Scientist: This site on a VapC family toxin from a Spirochaetaceae bacterium mixes hydrophobic side chains with charges of both signs and exposed backbone. How does a small binder satisfy all of them?

The target is: MRLLFDTHCFLWWIAEPERLPSAVIEALRSTRSELYLSAASAWEVRIKTQLGRLKLSEPWERVVTREVSQNGLRLLPITVMHTDHLIMLEPLHRDPFDRLLMAQSKAEKMHLVSGDSWIHEYAGIDILWK

The starting 91-residue minibinder is: EEEEEEEEEELKLSPEELERYKKEFVEKLKKVLGDRVSEEEIKKLFRDPEKAKKLLKEYATAEQRNNGPAAGRILHLVARSLRKKLIEEDR

A model of the two together, with the target as the first chain:
Amino acid sequence: MRLLFDTHCFLWWIAEPERLPSAVIEALRSTRSELYLSAASAWEVRIKTQLGRLKLSEPWERVVTREVSQNGLRLLPITVMHTDHLIMLEPLHRDPFDRLLMAQSKAEKMHLVSGDSWIHEYAGIDILWK
Amino acid sequence: EEEEEEEEEELKLSPEELERYKKEFVEKLKKVLGDRVSEEEIKKLFRDPEKAKKLLKEYATAEQRNNGPAAGRILHLVARSLRKKLIEEDR
Repeated sequence: MRLLFDTHCFLWWIAEPERLPSAVIEALRSTRSELYLSAASAWEVRIKTQLGRLKLSEPWERVVTREVSQNGLRLLPITVMHTDHLIMLEPLHRDPFDRLLMAQSKAEKMHLVSGDSWIHEYAGIDILWK
Repeated sequence: EEEEEEEEEELKLSPEELERYKKEFVEKLKKVLGDRVSEEEIKKLFRDPEKAKKLLKEYATAEQRNNGPAAGRILHLVARSLRKKLIEEDR
């Protein structure tokens, strides 16, 4: 299963994985799962830390390096093709980061890991949550 | 296919094999956590035999498949659940 984290779920994975539901934890343990973090999420983390709204216990670069080298995290760039999928999204959710993550998950045929009730309202987005 | 292969490779482990994987897992866990974990906290991790067996079987399966990423995620899930808040979000 190819998993794309929403930003909050990635932060829970690295700090408080007990906040993730059992279906997500089981997928994280599976030898068959591939994990992705979007550049959109990395950008959101930078914005929040610069604003003082997120405090990391270690440098973000160290988090990313460890997750890539030890836990199989793959970094997903934003492409023009991903932005083309934004057009097909209903105007229910206004957060531009979340909208881009949904577009990427659809374009790349991934499961979006998210507990956001607005994201769960979207048709055609594969969600991993329970 | 993916689920079937995982189930087929999740073999029954002898008590000796379980003990070897436990020792290895604990050794790696201590390296990740360093001085931030006591021996008592590690002992508590294995207090429930059924949870301990499930954990060690999942870890052993990843190791037997040479799946470093999955083994790493299993290890870090445990390490992070033993460690208190590493990340603070906007208050």

Colleague: All structures and binding outcomes here are computed, not measured. Each variant mutates the binder and is compared with the parent sequence, the best design so far.

Scientist: I only have budget for variants that improve binding. Does P69->Q + E89->W qualify?

Colleague: It doesn't; predicted binding drops sharply. In the binder's fourth helix, P69 rests against target G72, while E89 grazes target R53 and L54. The variant has no reliable pose, so neither mutation can be singled out.

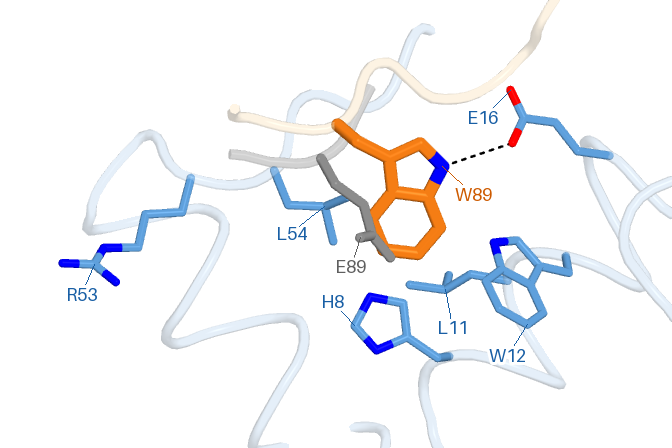
E89->W near target H8, L11, R53 and L54, with the old side chain gray, the new one orange and target residues blue. Each close-up shows one of several predicted models, with close polar atoms joined by dashes; a bond that most other predictions lack is treated as absent in the text.

Scientist: If the binder carried L77->F + E88->Q, would binding get stronger?

Colleague: No, predicted binding stays about the same. In the fourth helix, phenylalanine covers the same target residues as leucine: W13, P17, I25 and R29. Position 88 loses its backbone hydrogen bond to target K55.

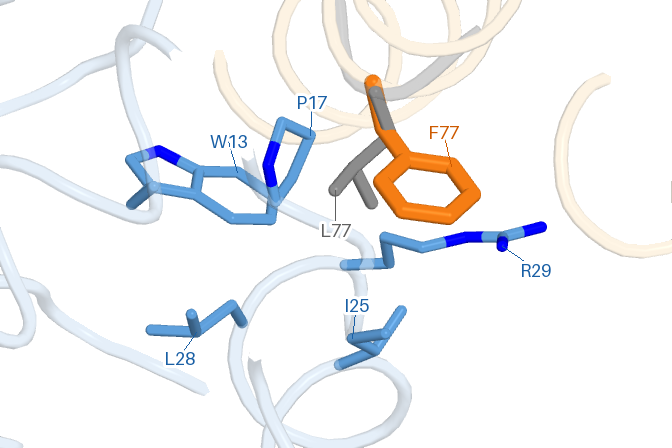
L77->F beside target W13, P17, I25 and R29.

Scientist: Suppose someone swapped in E58->Y. Would that be an upgrade?

Colleague: Yes, a predicted upgrade, and it becomes the parent sequence. This third-helix position trades a salt bridge with target R29 for packing against it, plus a hydrogen bond to target E26. An aromatic face may suit that arginine better than an exposed charge pair does.

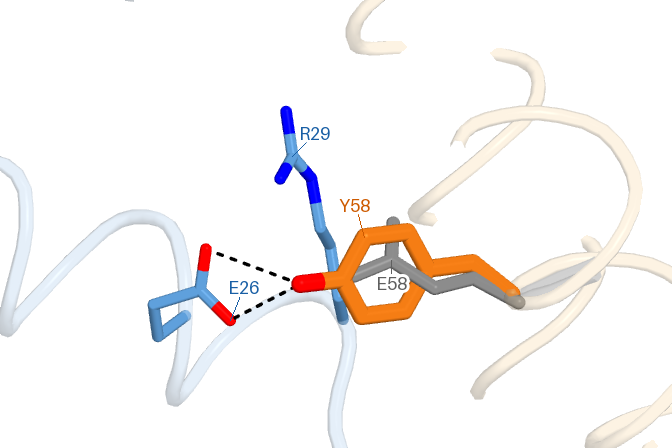
E58->Y with target E26 and R29.

Scientist: What is the expected affinity change for E2->M + N67->I?

Colleague: A large predicted decrease, with no dependable pose. Both are loop positions. E2 has no lasting target contact, whereas N67 hydrogen-bonds to the backbone of target T31. Isoleucine's side chain cannot do that, making it the likelier cause.

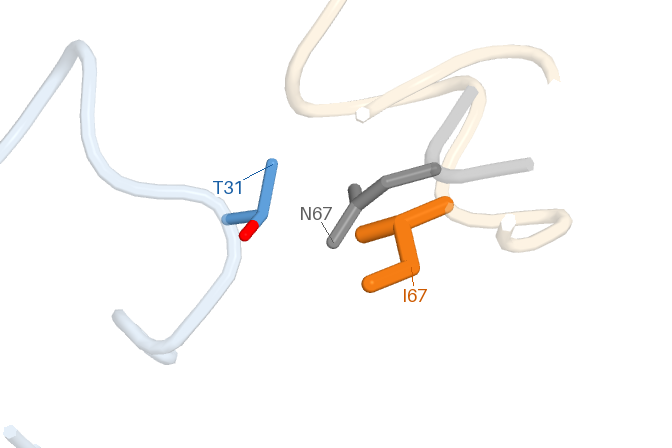
N67->I beside target T31.

Scientist: Does A70->L qualify for my budget?

Colleague: It doesn't; modelled binding falls steeply and the pose becomes uncertain. A70, early in the fourth helix, sits against target T31, probably with too little room for leucine.

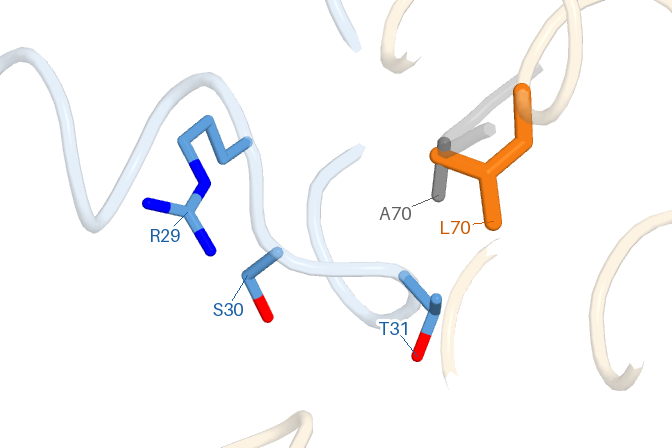
A70->L near target R29, S30 and T31.

Scientist: Would A70->E strengthen binding?

Colleague: No, it is predicted to weaken greatly, again without a trustworthy pose. Charged and hydrophobic replacements both fare badly, suggesting that the fit against target T31 needs something small.

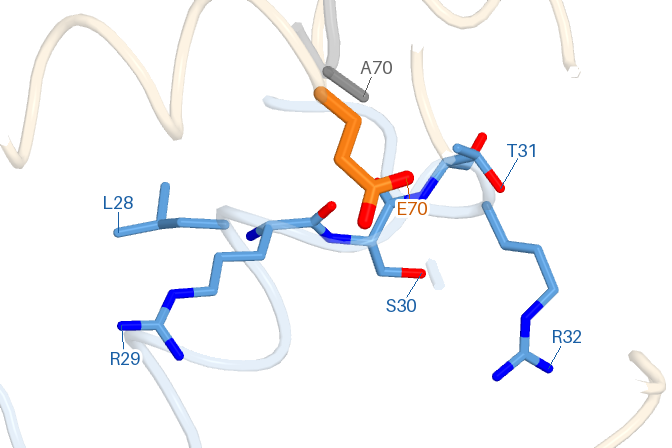
A70->E laid onto the earlier design's pose, near target R29, T31 and R32.

Scientist: Would P69->A be an upgrade?

Colleague: Yes, a predicted upgrade, and it is carried forward. Proline packs against target G72, while alanine only brushes Q70, N71 and G72 there. Binder Y58 also loses its bond to target E26, so the contacts don't explain the gain.

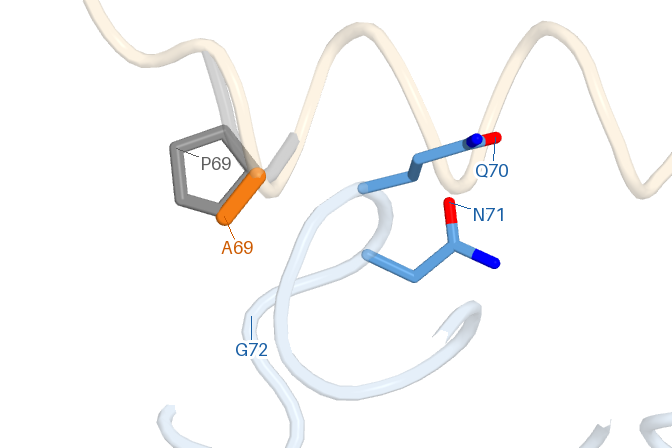
P69->A near target Q70, N71 and G72.

Scientist: What change is expected for R65->E + H76->K?

Colleague: A decrease in predicted affinity. In the third helix, glutamate keeps arginine's hydrogen bond and packing with target T31. In the fourth, histidine lies against target Q70 and N71, bonding to N71. Lysine leaves them for target W13 and a salt bridge with E67, so suspicion falls there.

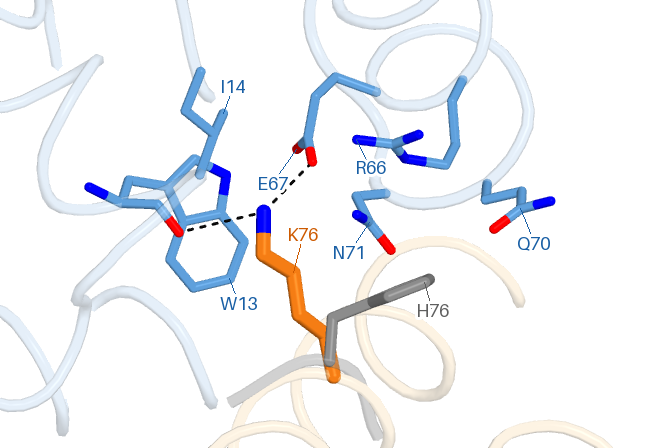
H76->K among target W13, E67, Q70 and N71.

Scientist: Does E2->Q + R73->Y make the budget?

Colleague: It doesn't; predicted binding plunges and no convincing pose emerges. E2 lies off the interface. R73, in the fourth helix, packs against target W13, L28, L35 and N71 and hydrogen-bonds to the backbone of L28, S30 and N71. Tyrosine cannot reproduce that spread of donors, which probably explains the loss.

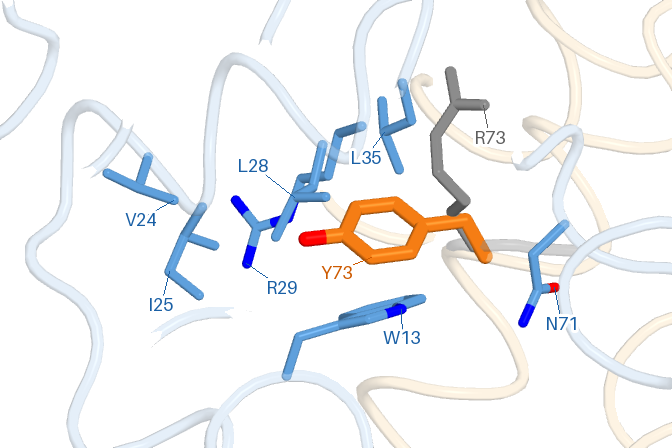
R73->Y laid onto the earlier design's pose, among target W13, L28, L35 and N71.

Scientist: With Y58->E + H76->R, would binding get stronger?

Colleague: No, it is predicted to weaken greatly. Position 58 returns to its salt bridge with target R29, undoing an earlier gain. Arginine at 76 bonds to target Q70 instead of N71 and approaches the like-charged R66. Both mutations may contribute.

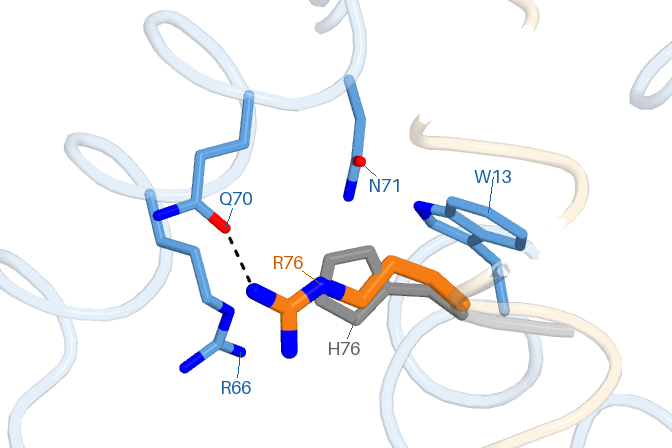
H76->R near target R66, Q70 and N71.

Scientist: Suppose we swap in Y58->W + R80->Q. Is that an upgrade?

Colleague: No, a large predicted downgrade. Tryptophan still lies against target R29. R80, in the fourth helix, bonds to the backbone of target W13 and I14 and pairs with E67, whereas glutamine only packs against P17. That lost network is the likelier cause.

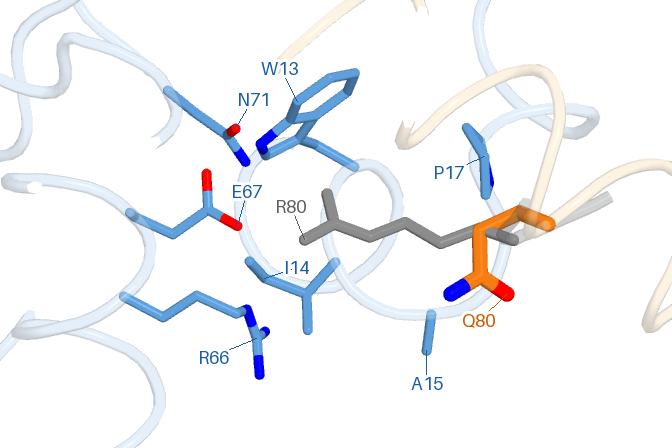
R80->Q near target W13, I14, P17 and E67.

Scientist: What is expected for H76->K alone?

Colleague: A decrease in predicted affinity, so this mutation hurts by itself. Lysine again leaves target N71 for W13 and E67, and binder R80 loses its bond to the W13 backbone. Lysine may be competing for R80's partners.

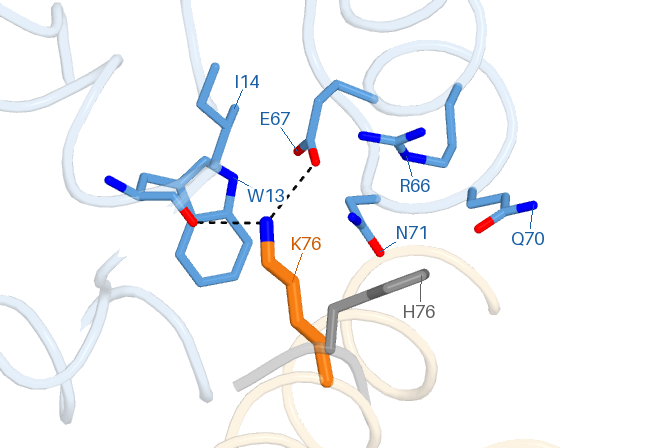
H76->K with target W13, I14, E67 and N71.

Scientist: Does T61->Q + R80->G qualify?

Colleague: It doesn't; computed binding drops sharply. Position 61, in the third helix, only skims target T31 either way. Glycine gives up R80's hydrogen bonds, packing and salt bridge and is a poor helix former, so it probably accounts for the drop.

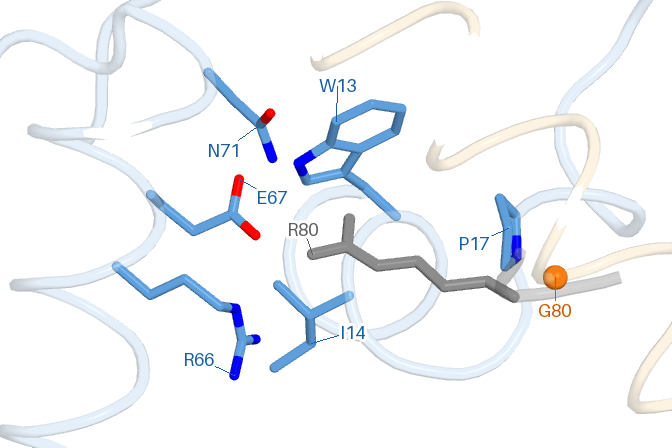
R80->G near target W13, I14, P17 and E67.

Scientist: Would H76->R alone strengthen binding?

Colleague: No, predicted binding weakens greatly, even with binder Y58 retained. Arginine bonds to target Q70 but loses histidine's packing and its bond to N71. Long cationic side chains seem to fit this spot poorly.

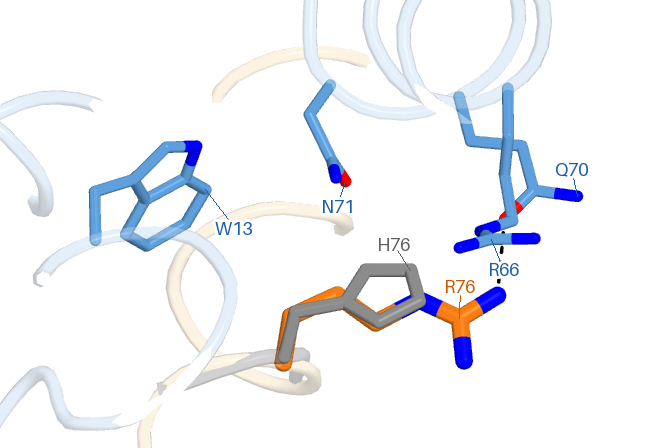
H76->R beside target R66, Q70 and N71.

Scientist: Would G72->N + L77->I be an upgrade?

Colleague: Yes, a predicted upgrade, giving a new parent sequence. In the fourth helix, asparagine adds a hydrogen bond to the backbone of target Q70, which glycine hardly reaches. Isoleucine keeps target W13 and I25 but releases P17 and L28. The new bond is a plausible reason, though neither mutation is isolated.

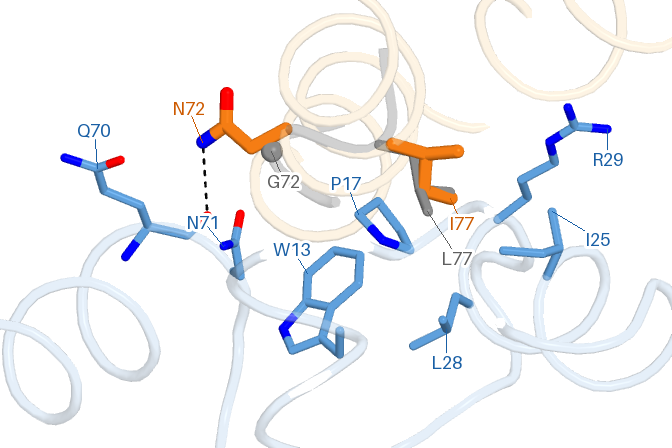
G72->N + L77->I with target W13, I25, Q70 and N71.

Scientist: What affinity change is expected for R65->E + R80->H?

Colleague: A predicted decrease. Position 65 keeps its hold on target T31. Histidine at 80 bonds to target E18 and the A15 backbone, but gives up the W13 backbone and the E67 salt bridge. The new contacts apparently don't compensate.

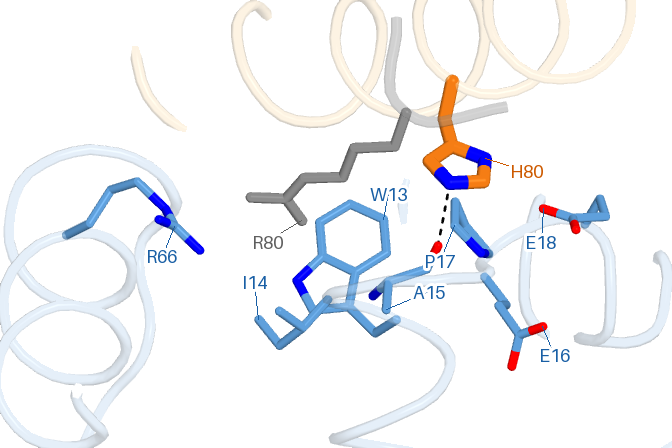
R80->H near target W13, A15, P17 and E18.

Scientist: On this parent sequence, does R65->E + H76->K qualify?

Colleague: It doesn't; predicted binding goes down. The contacts with target T31 persist, but lysine again abandons target N71 for W13 and E67. Binder R80 loses contact with target I14 and the W13 backbone, consistent with competition.

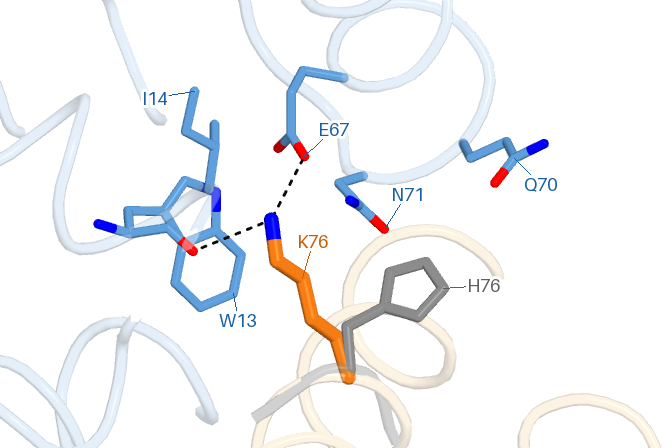
H76->K near target W13, I14, E67 and N71.

Scientist: If the binder carried E9->G + R65->E, would it bind more strongly?

Colleague: No, modelled binding stays about the same. Loop position 9 has no persistent target contact either way. Glutamate at 65 keeps target T31 and removes a like charge near R32, with no evident benefit.

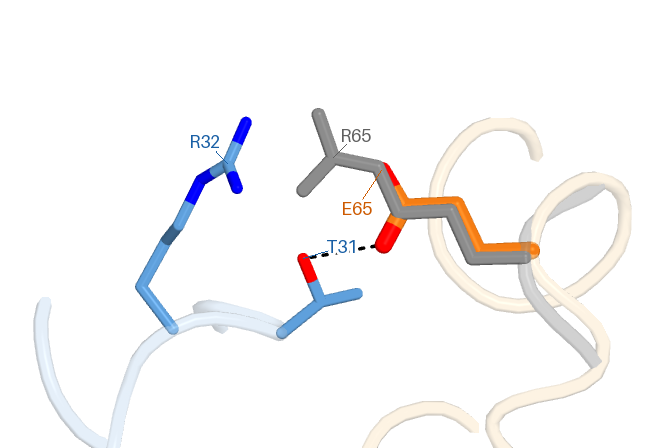
R65->E beside target T31 and R32.

Scientist: Suppose someone swapped in T61->A + R65->E. An upgrade?

Colleague: No, more of a wash in the predictions. Alanine at 61 grazes target T31 as threonine does, and glutamate at 65 preserves its contacts there. The charge at 65 seems to matter little.

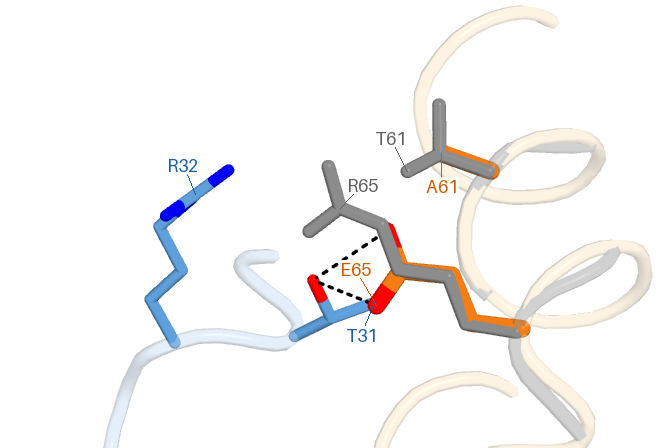
T61->A + R65->E near target T31 and R32.

Scientist: Which design comes out best overall?

Colleague: The one carrying E58->Y + P69->A + G72->N + L77->I. It is predicted to bind far better than the start, with a confidently modelled interface.

Its sequence is: EEEEEEEEEELKLSPEELERYKKEFVEKLKKVLGDRVSEEEIKKLFRDPEKAKKLLKYYATAEQRNNGAAANRILHIVARSLRKKLIEEDR

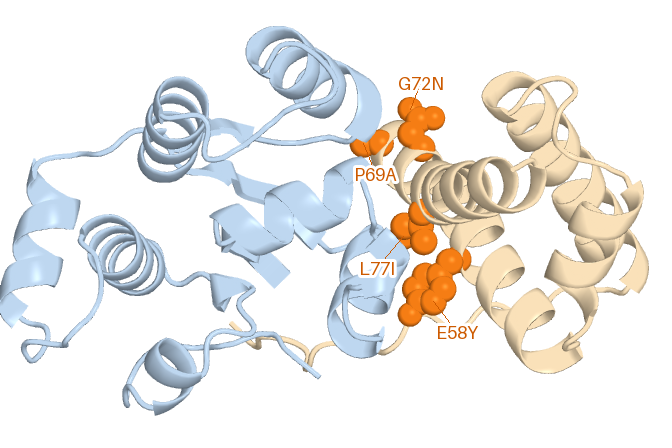
The final complex, with the target pale blue, the binder pale orange and side chains that differ from the start as orange spheres.

Scientist: So what does this target want from a binder?

Colleague: The predictions favor a helix with arginines at 73 and 80, both bonding to exposed target backbone and packing around target W13, with R80 also pairing with target E67. Between them, they favor histidine at 76 for target N71 and a hydrophobic residue at 77 for target W13 and I25. Tyrosine at 58 suits target R29, alanine is preferred to proline at 69, and asparagine at 72 reaches the target Q70 backbone. Against target T31, they favor keeping N67 and a small A70, while 65 tolerates either charge.

They argue against larger side chains at 70, lysine or arginine at 76 and, on evidence from paired mutations, replacing N67, R73 or R80. A new salt bridge is no predicted bargain here if it costs packing and hydrogen bonds already in place.